The target is a DNA base-flipping protein from Microbacteriaceae, possibly a single domain of it, and the binder is a nanobody (VHH).

Target sequence: MADAPGDDAVDFEGLVIGVVESIPEGFVMTYGQVAAAFGSRSSRGVGRVMAHAGHGLPWWRVIRASGHPPDGHEQEALQHYRAENTPLRWSRAGTWRVDLARAAWRG

Starting nanobody: EVQLLESGGGEVQPGGSLRLSCAASGFTVSGVAISWYRQAPGKQREWVSVITGSGGTSYAESVKGRFTISRDNAKNTLYLQMSSLRAEDTAVYYCVRIVLIPVGGLQRARIYWGQGTLVTVKP

Here is the predicted structure of the unmutated complex.
């Protein structure tokens, strides 16, 4: 099914952008949670939109279920998390991830 | 209640300019993300631009360099300055606010649309 939305349908990219722009400072959602916000199961589709259109959005607030930001952007994301007081978990080895239990946006 | 009222649409020649306005009520435009979407005849509604709560802006590739989103917090109003207009920009333009609402442990999107304002770029 390449394209079958209803009369008032918003394209998939627009839905992803709208949800991501709504995540408040200090909070995150996983790719799957972003999709679920508009009834989709397509976490891969969310990833594609973020890769294409995400640079002007709070992209660091969309993370993998493991708690990690997009590969290759870890240091930039960390600066945002520190500025926003996003809860993090630090390992003894000095690696880190977002503390999803505390940082997930719940409303 | 969230309400959005667009204005400023009209007919324009190719290469011309228009400024669209969106007067907001029921919420304050400062500190929140607000977007412009558009719908051309026979097409889905597509995202055009967003201004985030922190003031960051982003644009669809098809309008980048030609459109500028801004807001005036004192007037509680969002703007879309359009320049170098083309026939493919003909559409109804909507001001949009999306809010995440908790439903059963999940976040669900609630979408507030304005009534739209028509922009026609003459061929």
């Amino acid at each position: 099914m390449a394209d079958a939305p209803g009369d008032d349908a918003v394209d998939f990219e627009g839905l992803v952008i709208g949800v991501v722009e709504s995540i408040p400072e200090g909070f995150v959602m996983t790719y799957g949670q972003v999709a679920a916000a508009f009834g989709s199961r397509s976490s891969r589709g969310v990833g594609r939109v973020m890769a294409h259109a995400g640079h002007g959005l709070p992209w660091w607030r969309v993370i993998r279920a493991s708690g990690h930001p997009p590969d290759g952007h870890e240091q930039e994301a960390l600066q945002h998390y520190r500025a926003e007081n996003t809860p993090l978990r630090w390992s003894r080895a000095g690696t880190w991830r977002v503390d999803l239990a505390r940082a997930a946006w719940r409303g | 209640e969230v309400q959005l009222l667009e204005s400023g649409g009209g007919e324009v020649q190719p290469g011309g300019s228009l400024r669209l306005s969106c007067a907001a009520s029921g919420f304050t435009v400062s500190g929140v993300a607000i977007s412009w979407y558009r719908q051309a005849p026979g097409k889905q509604r597509e995202w055009v631009s967003v201004i985030t709560g922190s003031g960051g802006t982003s644009y669809a590739e098809s309008v980048k360099g030609r459109f500028t989103i801004s807001r005036d917090n004192a007037k509680n109003t969002l703007y879309l300055q359009m320049s170098s207009l083309r026939a493919e920009d003909t559409a109804v333009y909507y001001c949009v606010r999306i809010v995440l609402i908790p439903v059963g442990g999940l976040q669900r999107a609630r979408i507030y649309w304005g009534q739209g304002t028509l922009v026609t770029v003459k061929p």

The site centers on the target helix that includes Gly14 through Ser22, with neighboring surface around Val10, Ala37 and the C-terminal Trp105 to Gly107. Numbering is sequential along each chain rather than by an antibody scheme. All structures are computed, and each effect on binding reflects how a structure prediction model judges the interface, not a measurement. Each trial is compared with the baseline, the best design so far.

Problem: What does V99G, which removes a side chain from the nanobody's CDR3 loop, do to the starting design?

Solution: It is predicted to improve binding and enters the baseline. Val99 has no steady target contact, and glycine only grazes target Ser22. However, the pose shifts: binder Gly53 and Ser54 gain hydrogen bonds to target Glu21 and Gly56, and binder Ile98 reaches target Leu15, while framework Tyr37 and Arg45 lose contacts. Glycine may act indirectly, letting the loop settle differently.

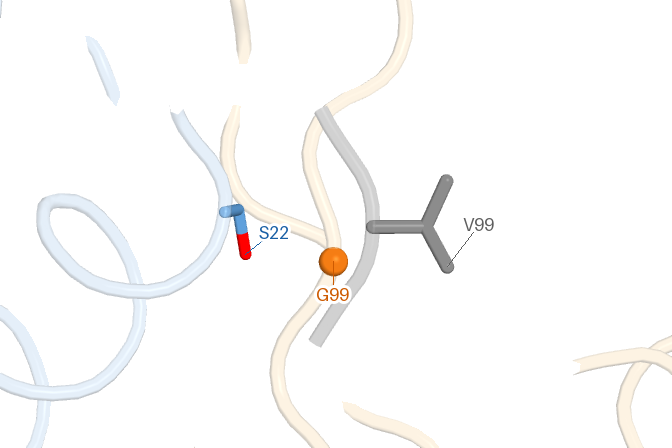
V99G beside target Ser22, with the old side chain gray, the new residue orange and the target blue. Each close-up shows one of several predicted models, with close polar atoms joined by dashes; the description keeps to bonds found in a majority of the models.

Problem: How does the design fare with added negative charge, S54E in CDR2 and I111D in CDR3?

Solution: The calculation disfavors the pair, so the baseline stands. Binder position 54 loses its hydrogen bond to the target Gly56 backbone. Ile111 packs against target Val10 and Leu15, whereas aspartate only brushes Val10. A carboxylate probably suits this hydrophobic patch poorly, though either mutation could be responsible.

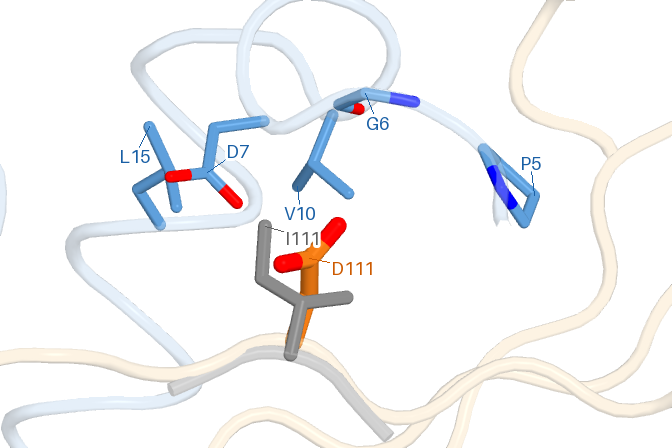
I111D with target Asp7, Val10 and Leu15.

Problem: What follows from the adjacent CDR3 mutations R108Q and A109V?

Solution: The modelled interaction gets much weaker, and neither is kept. Arg108 rests on target Ala37 and hydrogen-bonds to its backbone, but glutamine hardly reaches it. Val109 retains alanine's backbone hydrogen bond and adds packing on target Ala37 and Phe38. Lost arginine contacts or valine's branched bulk could explain the decline.

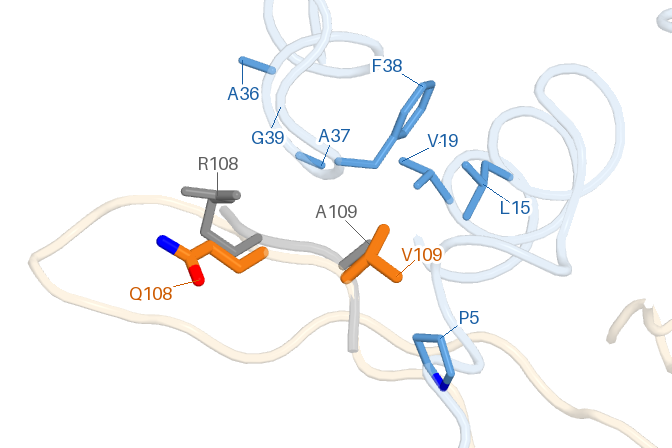
R108Q and A109V with target Ala36, Ala37 and Phe38.

Problem: What is the effect of V32T in CDR1 together with Q107P in CDR3?

Solution: This pair is expected to help, and both join the baseline. Binder position 32 skims target Glu21 before and after. Binder Gln107 hydrogen-bonds to target Trp105 and Arg106; proline gives up those bonds and lies against target Met29 and Arg106. Its ring may stiffen the loop while supplying nonpolar contact, but the trial does not separate the mutations.

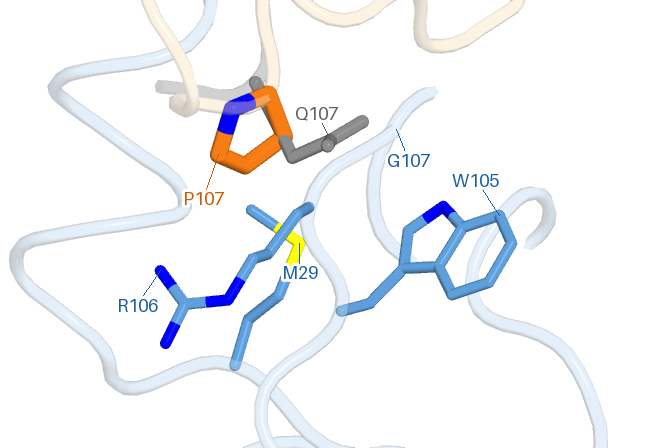
Q107P with target Met29, Trp105 and Arg106.

Problem: How does the interface respond to I98V and L100D in CDR3?

Solution: They are predicted to impair binding severely and are dropped. In the baseline, Ile98 sits on target Leu15 and Gly18, and Leu100 on target Val19 and Ser22. The variant cannot be placed reliably, so its contacts are unknown. Shortening one hydrophobic side chain and charging the other plausibly undermines packing on the helix.

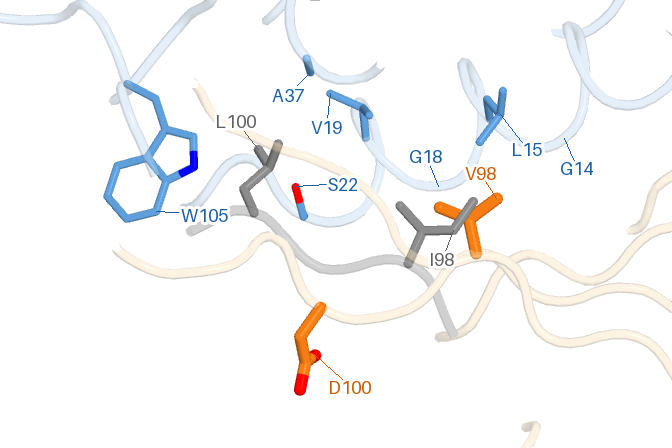
I98V and L100D with target Leu15, Gly18, Val19 and Ser22.

Problem: Where do L106D and A109Y, both in CDR3, leave the design?

Solution: It is strongly disfavored by the calculation, and the baseline stays. Binder Leu106 only grazes target Arg106, while Ala109 makes a backbone hydrogen bond with target Ala37 and touches target Phe38. No dependable pose emerges for the variant. Tyrosine may be too large where the backbones meet, although aspartate could contribute.

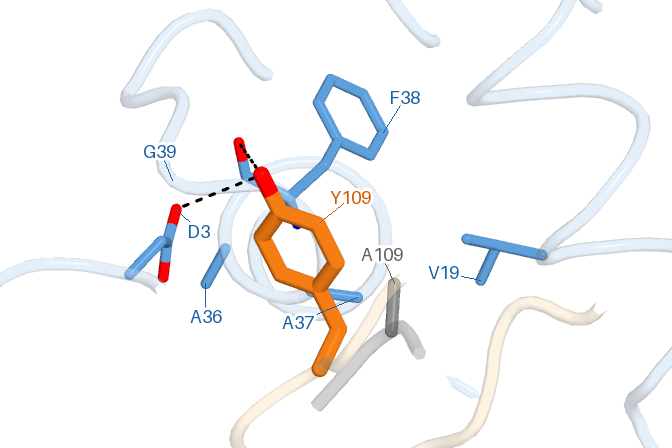
A109Y with target Val19, Ala37 and Phe38.

Problem: What happens with I98Q alone in CDR3?

Solution: It is expected to hurt greatly and is not kept. Isoleucine covers target Leu15 and Gly18, and its backbone hydrogen-bonds to target Ser22; with glutamine, the model finds no convincing arrangement. Because Gly18 has no side chain, it likely leaves a shallow hollow that suits isoleucine better than a flexible, polar amide.

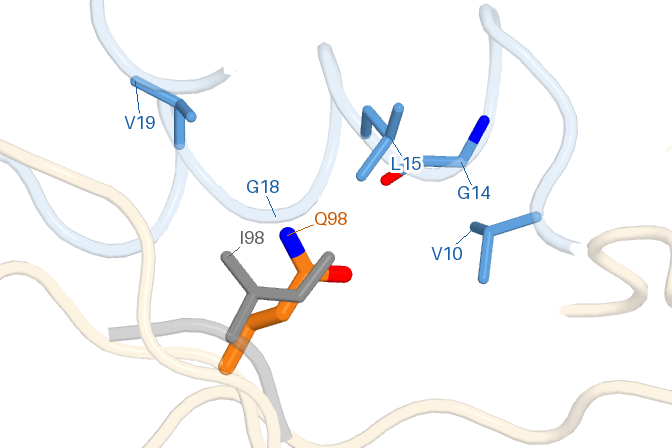
I98Q with target Leu15, Gly18 and Val19.

Problem: How do T52H in CDR2 and I101Q in CDR3 compare with the baseline?

Solution: The modelled interaction gets stronger, and both are carried forward. Thr52 packs only against target Leu57. Histidine keeps that contact, extends to target Ile17 and Glu21, and hydrogen-bonds to Glu21, although binder Ala33 loses its backbone bond to that residue. The ring seems suited to this partly nonpolar, partly acidic surface. Binder position 101 just brushes target Gly107 either way.

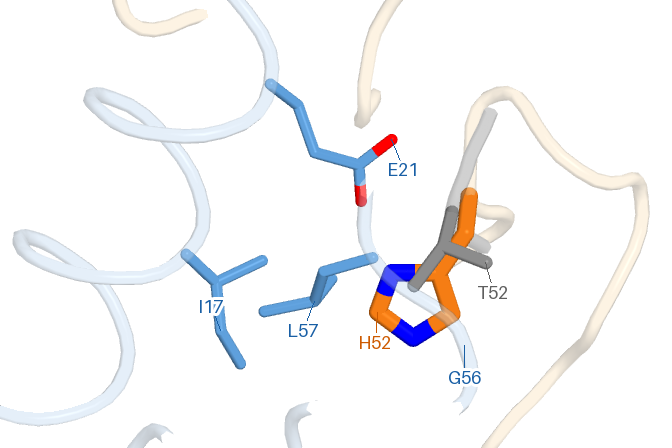
T52H with target Ile17, Glu21 and Leu57.

Problem: What do Q101D and P107I do in CDR3?

Solution: They are predicted to impair binding and are set aside. Asp101 loses glutamine's faint contact with target Gly107. Binder Ile107 keeps proline's packing on target Met29 and Arg106 and adds Trp105. The contacts do not explain the decline; lost rigidity or the new charge might.

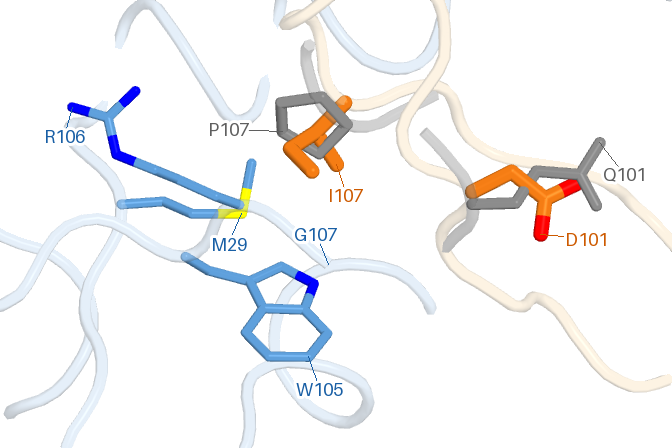
Q101D and P107I with target Met29, Trp105, Arg106 and Gly107.

Problem: Which way does the prediction move with G31K in CDR1 and P107Y in CDR3?

Solution: The pair is expected to hurt, leaving the baseline unchanged. Lys31, like glycine, scarcely meets target Glu21. Binder Tyr107 keeps proline's contact with target Met29, packs on target Trp105, and hydrogen-bonds to the Trp105 and Arg106 backbones. These gains leave the outcome unexplained, though replacing glycine or proline can alter a loop's preferred shape.

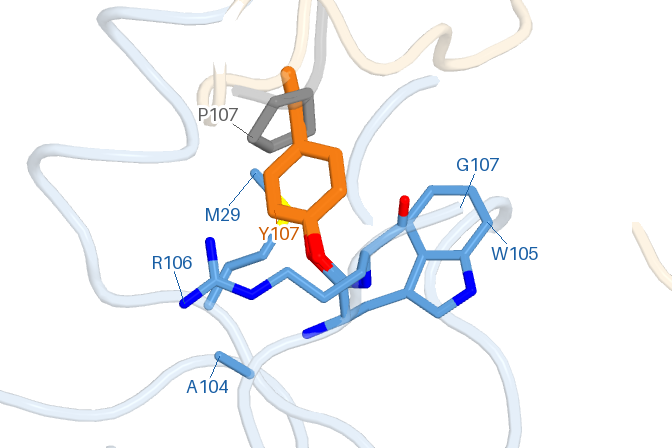
P107Y with target Met29, Trp105 and Arg106.

Problem: What results from G53K in CDR2 combined with I98T in CDR3?

Solution: The calculation heavily disfavors them, and both are discarded. Lys53 loses glycine's backbone hydrogen bond to target Glu21. Thr98 retains the contacts with target Gly18 and Ser22 but misses Leu15. The pose shifts, with framework contacts gained and some packing by binder His52 and Ile111 lost. Either mutation could drive this movement.

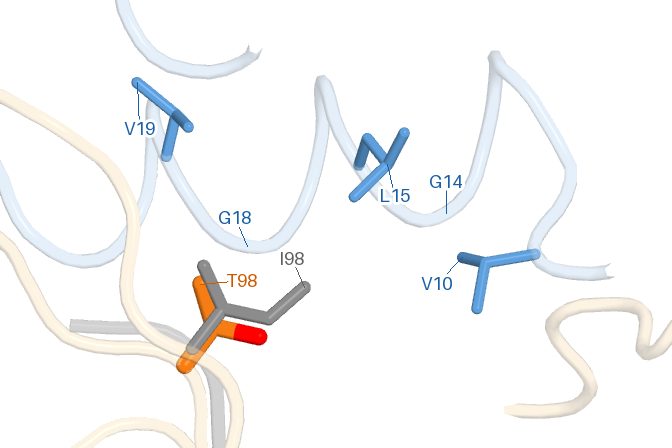
I98T with target Leu15, Gly18 and Val19.

Problem: How does the nanobody fare with T32H in CDR1 and I98L in CDR3?

Solution: Its modelled interaction becomes far weaker, so the baseline holds. His32 loses threonine's light touch on target Glu21 and Ser22. Leu98 keeps isoleucine's contacts and adds target Val19, yet binder His52 leaves target Ile17 and binder Ile111 leaves target Leu15. Leucine's different branching may disturb nearby packing, but His32 cannot be excluded.

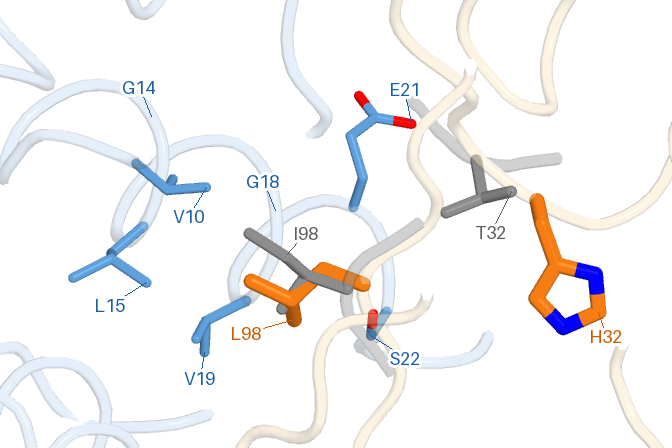
T32H and I98L with target Leu15, Val19, Glu21 and Ser22.

Problem: What is expected of S54N in CDR2 with L100W in CDR3?

Solution: They are expected to hurt substantially and are not retained. Asn54 loses serine's hydrogen bond to target Gly56. Trp100 keeps leucine's contacts and spreads onto target Met29, Ala37, Trp105 and Gly107. The pose shifts, however, and binder His52, Gly53 and Ile98 each lose contact with part of the helix. The bulky ring may gain surface at their expense.

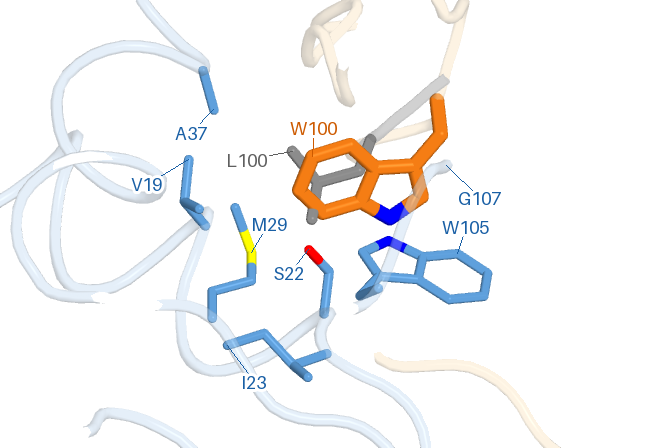
L100W with target Val19, Ser22, Met29, Ala37 and Trp105.

Problem: How do L106I and A109G in CDR3 affect the design?

Solution: The calculation disfavors them, and neither is adopted. Binder position 106 remains marginal to target Arg106. Gly109 preserves the backbone bond with target Ala37 but loses alanine's packing on target Phe38, which binder Ile98 now touches. Binder His52 also stops packing on target Glu21. Alanine's methyl group may fill a small space usefully.

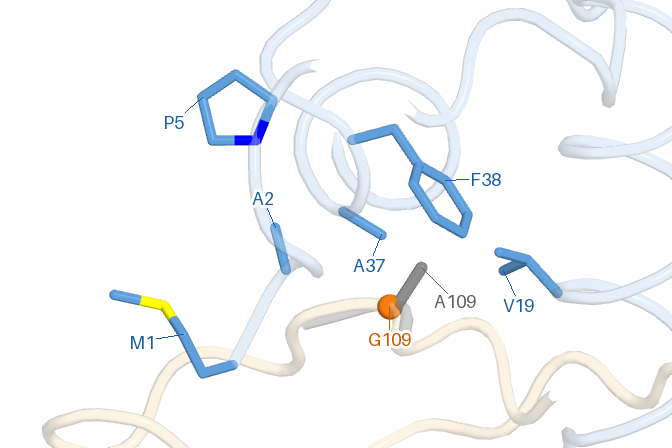
A109G with target Val19, Ala37 and Phe38.

Problem: What does H52T, restoring threonine in CDR2, do by itself?

Solution: It is predicted to impair binding sharply, so histidine stays. Threonine hydrogen-bonds to the target Gly56 backbone but lacks histidine's packing on target Ile17, Glu21 and Leu57 and its bond to Glu21. With binder Gln101 unchanged, this trial isolates the predicted value of His52.

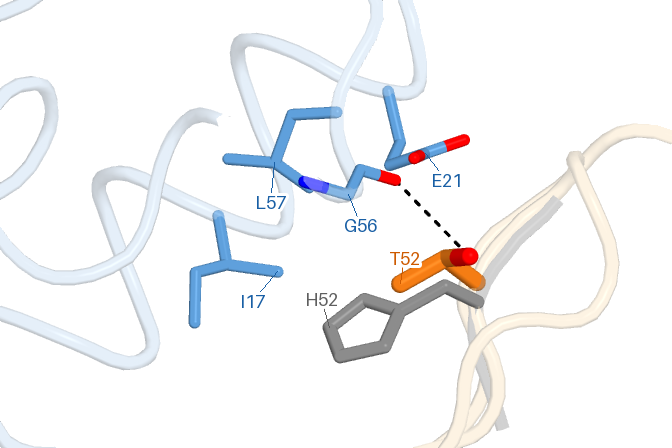
H52T with target Ile17, Glu21, Gly56 and Leu57.

Problem: What comes of R108K and I111L in CDR3?

Solution: The modelled interaction weakens greatly, and the pair is dropped. Lys108 keeps arginine's packing on target Ala37 and adds a hydrogen bond to the target Ala36 backbone. Leu111 still meets target Asp7 and Val10 but loses Leu15, and binder His52 no longer packs on target Glu21. Since charge and hydrophobicity are largely preserved, shape probably matters at one or both positions.

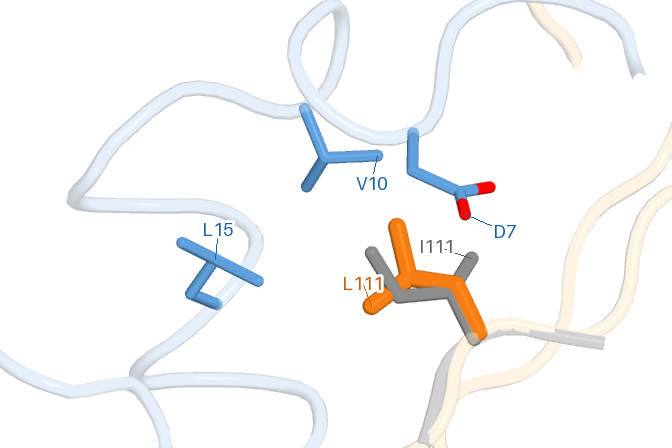
I111L with target Asp7, Val10 and Leu15.

Problem: How does the calculation judge R97P and L100P in CDR3?

Solution: It strongly disfavors them, and the baseline remains. Arg97 only skims target Ser22, while Leu100 lies against target Val19 and Ser22. The variant has no trustworthy pose. Proline restricts the backbone and removes its amide hydrogen, which could distort the stretch carrying binder Ile98.

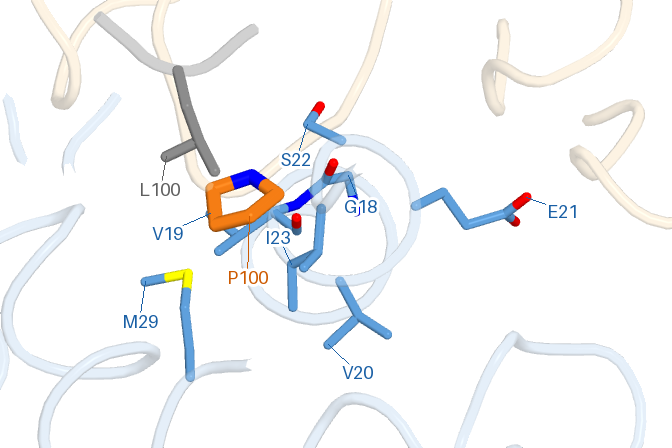
L100P, laid onto the baseline's pose, with target Gly18, Val19 and Ser22.

Problem: What is the outcome of L100W with I111K, both in CDR3?

Solution: They are predicted to impair binding greatly and are not kept. Leu100 covers target Val19 and Ser22, and Ile111 covers target Asp7, Val10 and Leu15; the variant's placement is too uncertain to assign contacts. Tryptophan may crowd the helix, and lysine may suit the mostly nonpolar patch poorly despite nearby Asp7.

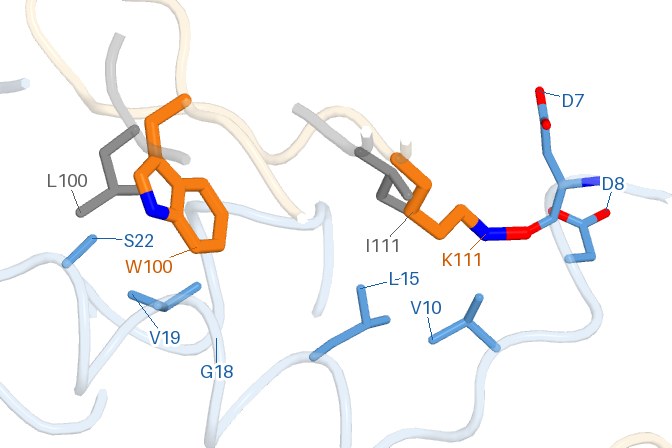
L100W and I111K with target Asp7, Val10, Leu15, Val19 and Ser22.

The best design overall is the baseline established by T52H and I101Q, which also carries V99G, V32T and Q107P. Its modelled interaction is much stronger than that of the start, and its interface is predicted with confidence.

Final nanobody: EVQLLESGGGEVQPGGSLRLSCAASGFTVSGTAISWYRQAPGKQREWVSVIHGSGGTSYAESVKGRFTISRDNAKNTLYLQMSSLRAEDTAVYYCVRIGLQPVGGLPRARIYWGQGTLVTVKP

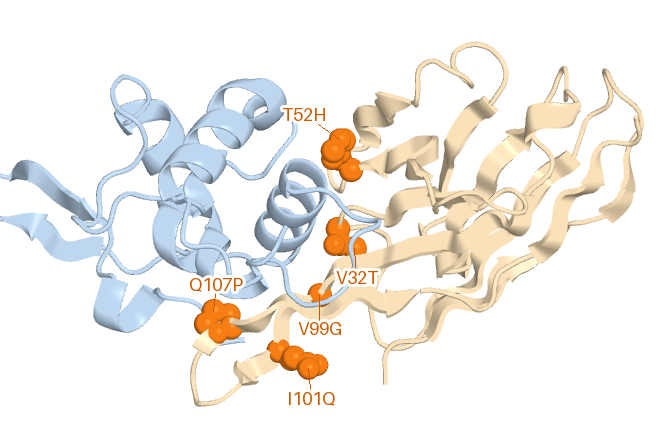
The final complex, with the target pale blue, the binder pale orange and side chains that differ from the start as orange spheres.

Against this target, the predictions favor closely fitted hydrophobic side chains in CDR3: Ile98 on target Leu15 and Gly18, Leu100 on target Val19 and Ser22, and Ile111 on target Val10 and Leu15. In CDR2 they favor His52, which combines packing with a hydrogen bond to target Glu21, beside the small, hydrogen-bonding Gly53 and Ser54. Glycine is preferred to valine at binder position 99. Single mutations support the choices at 52, 98 and 99; the other preferences rest on paired changes. These include binder Pro107 against target Met29 and Arg106, Arg108 against target Ala37, and a small Ala109 that bonds to the Ala37 backbone and touches target Phe38.

The predictions disfavor a polar glutamine at binder position 98, and variants carrying charge at 100 or 111, tryptophan or proline at 100, or a larger or smaller residue at 109. Even isoleucine-to-leucine swaps deserve caution. Extra contacts alone are a poor guide: the favored design keeps both CDR2 and CDR3 seated on the target helix.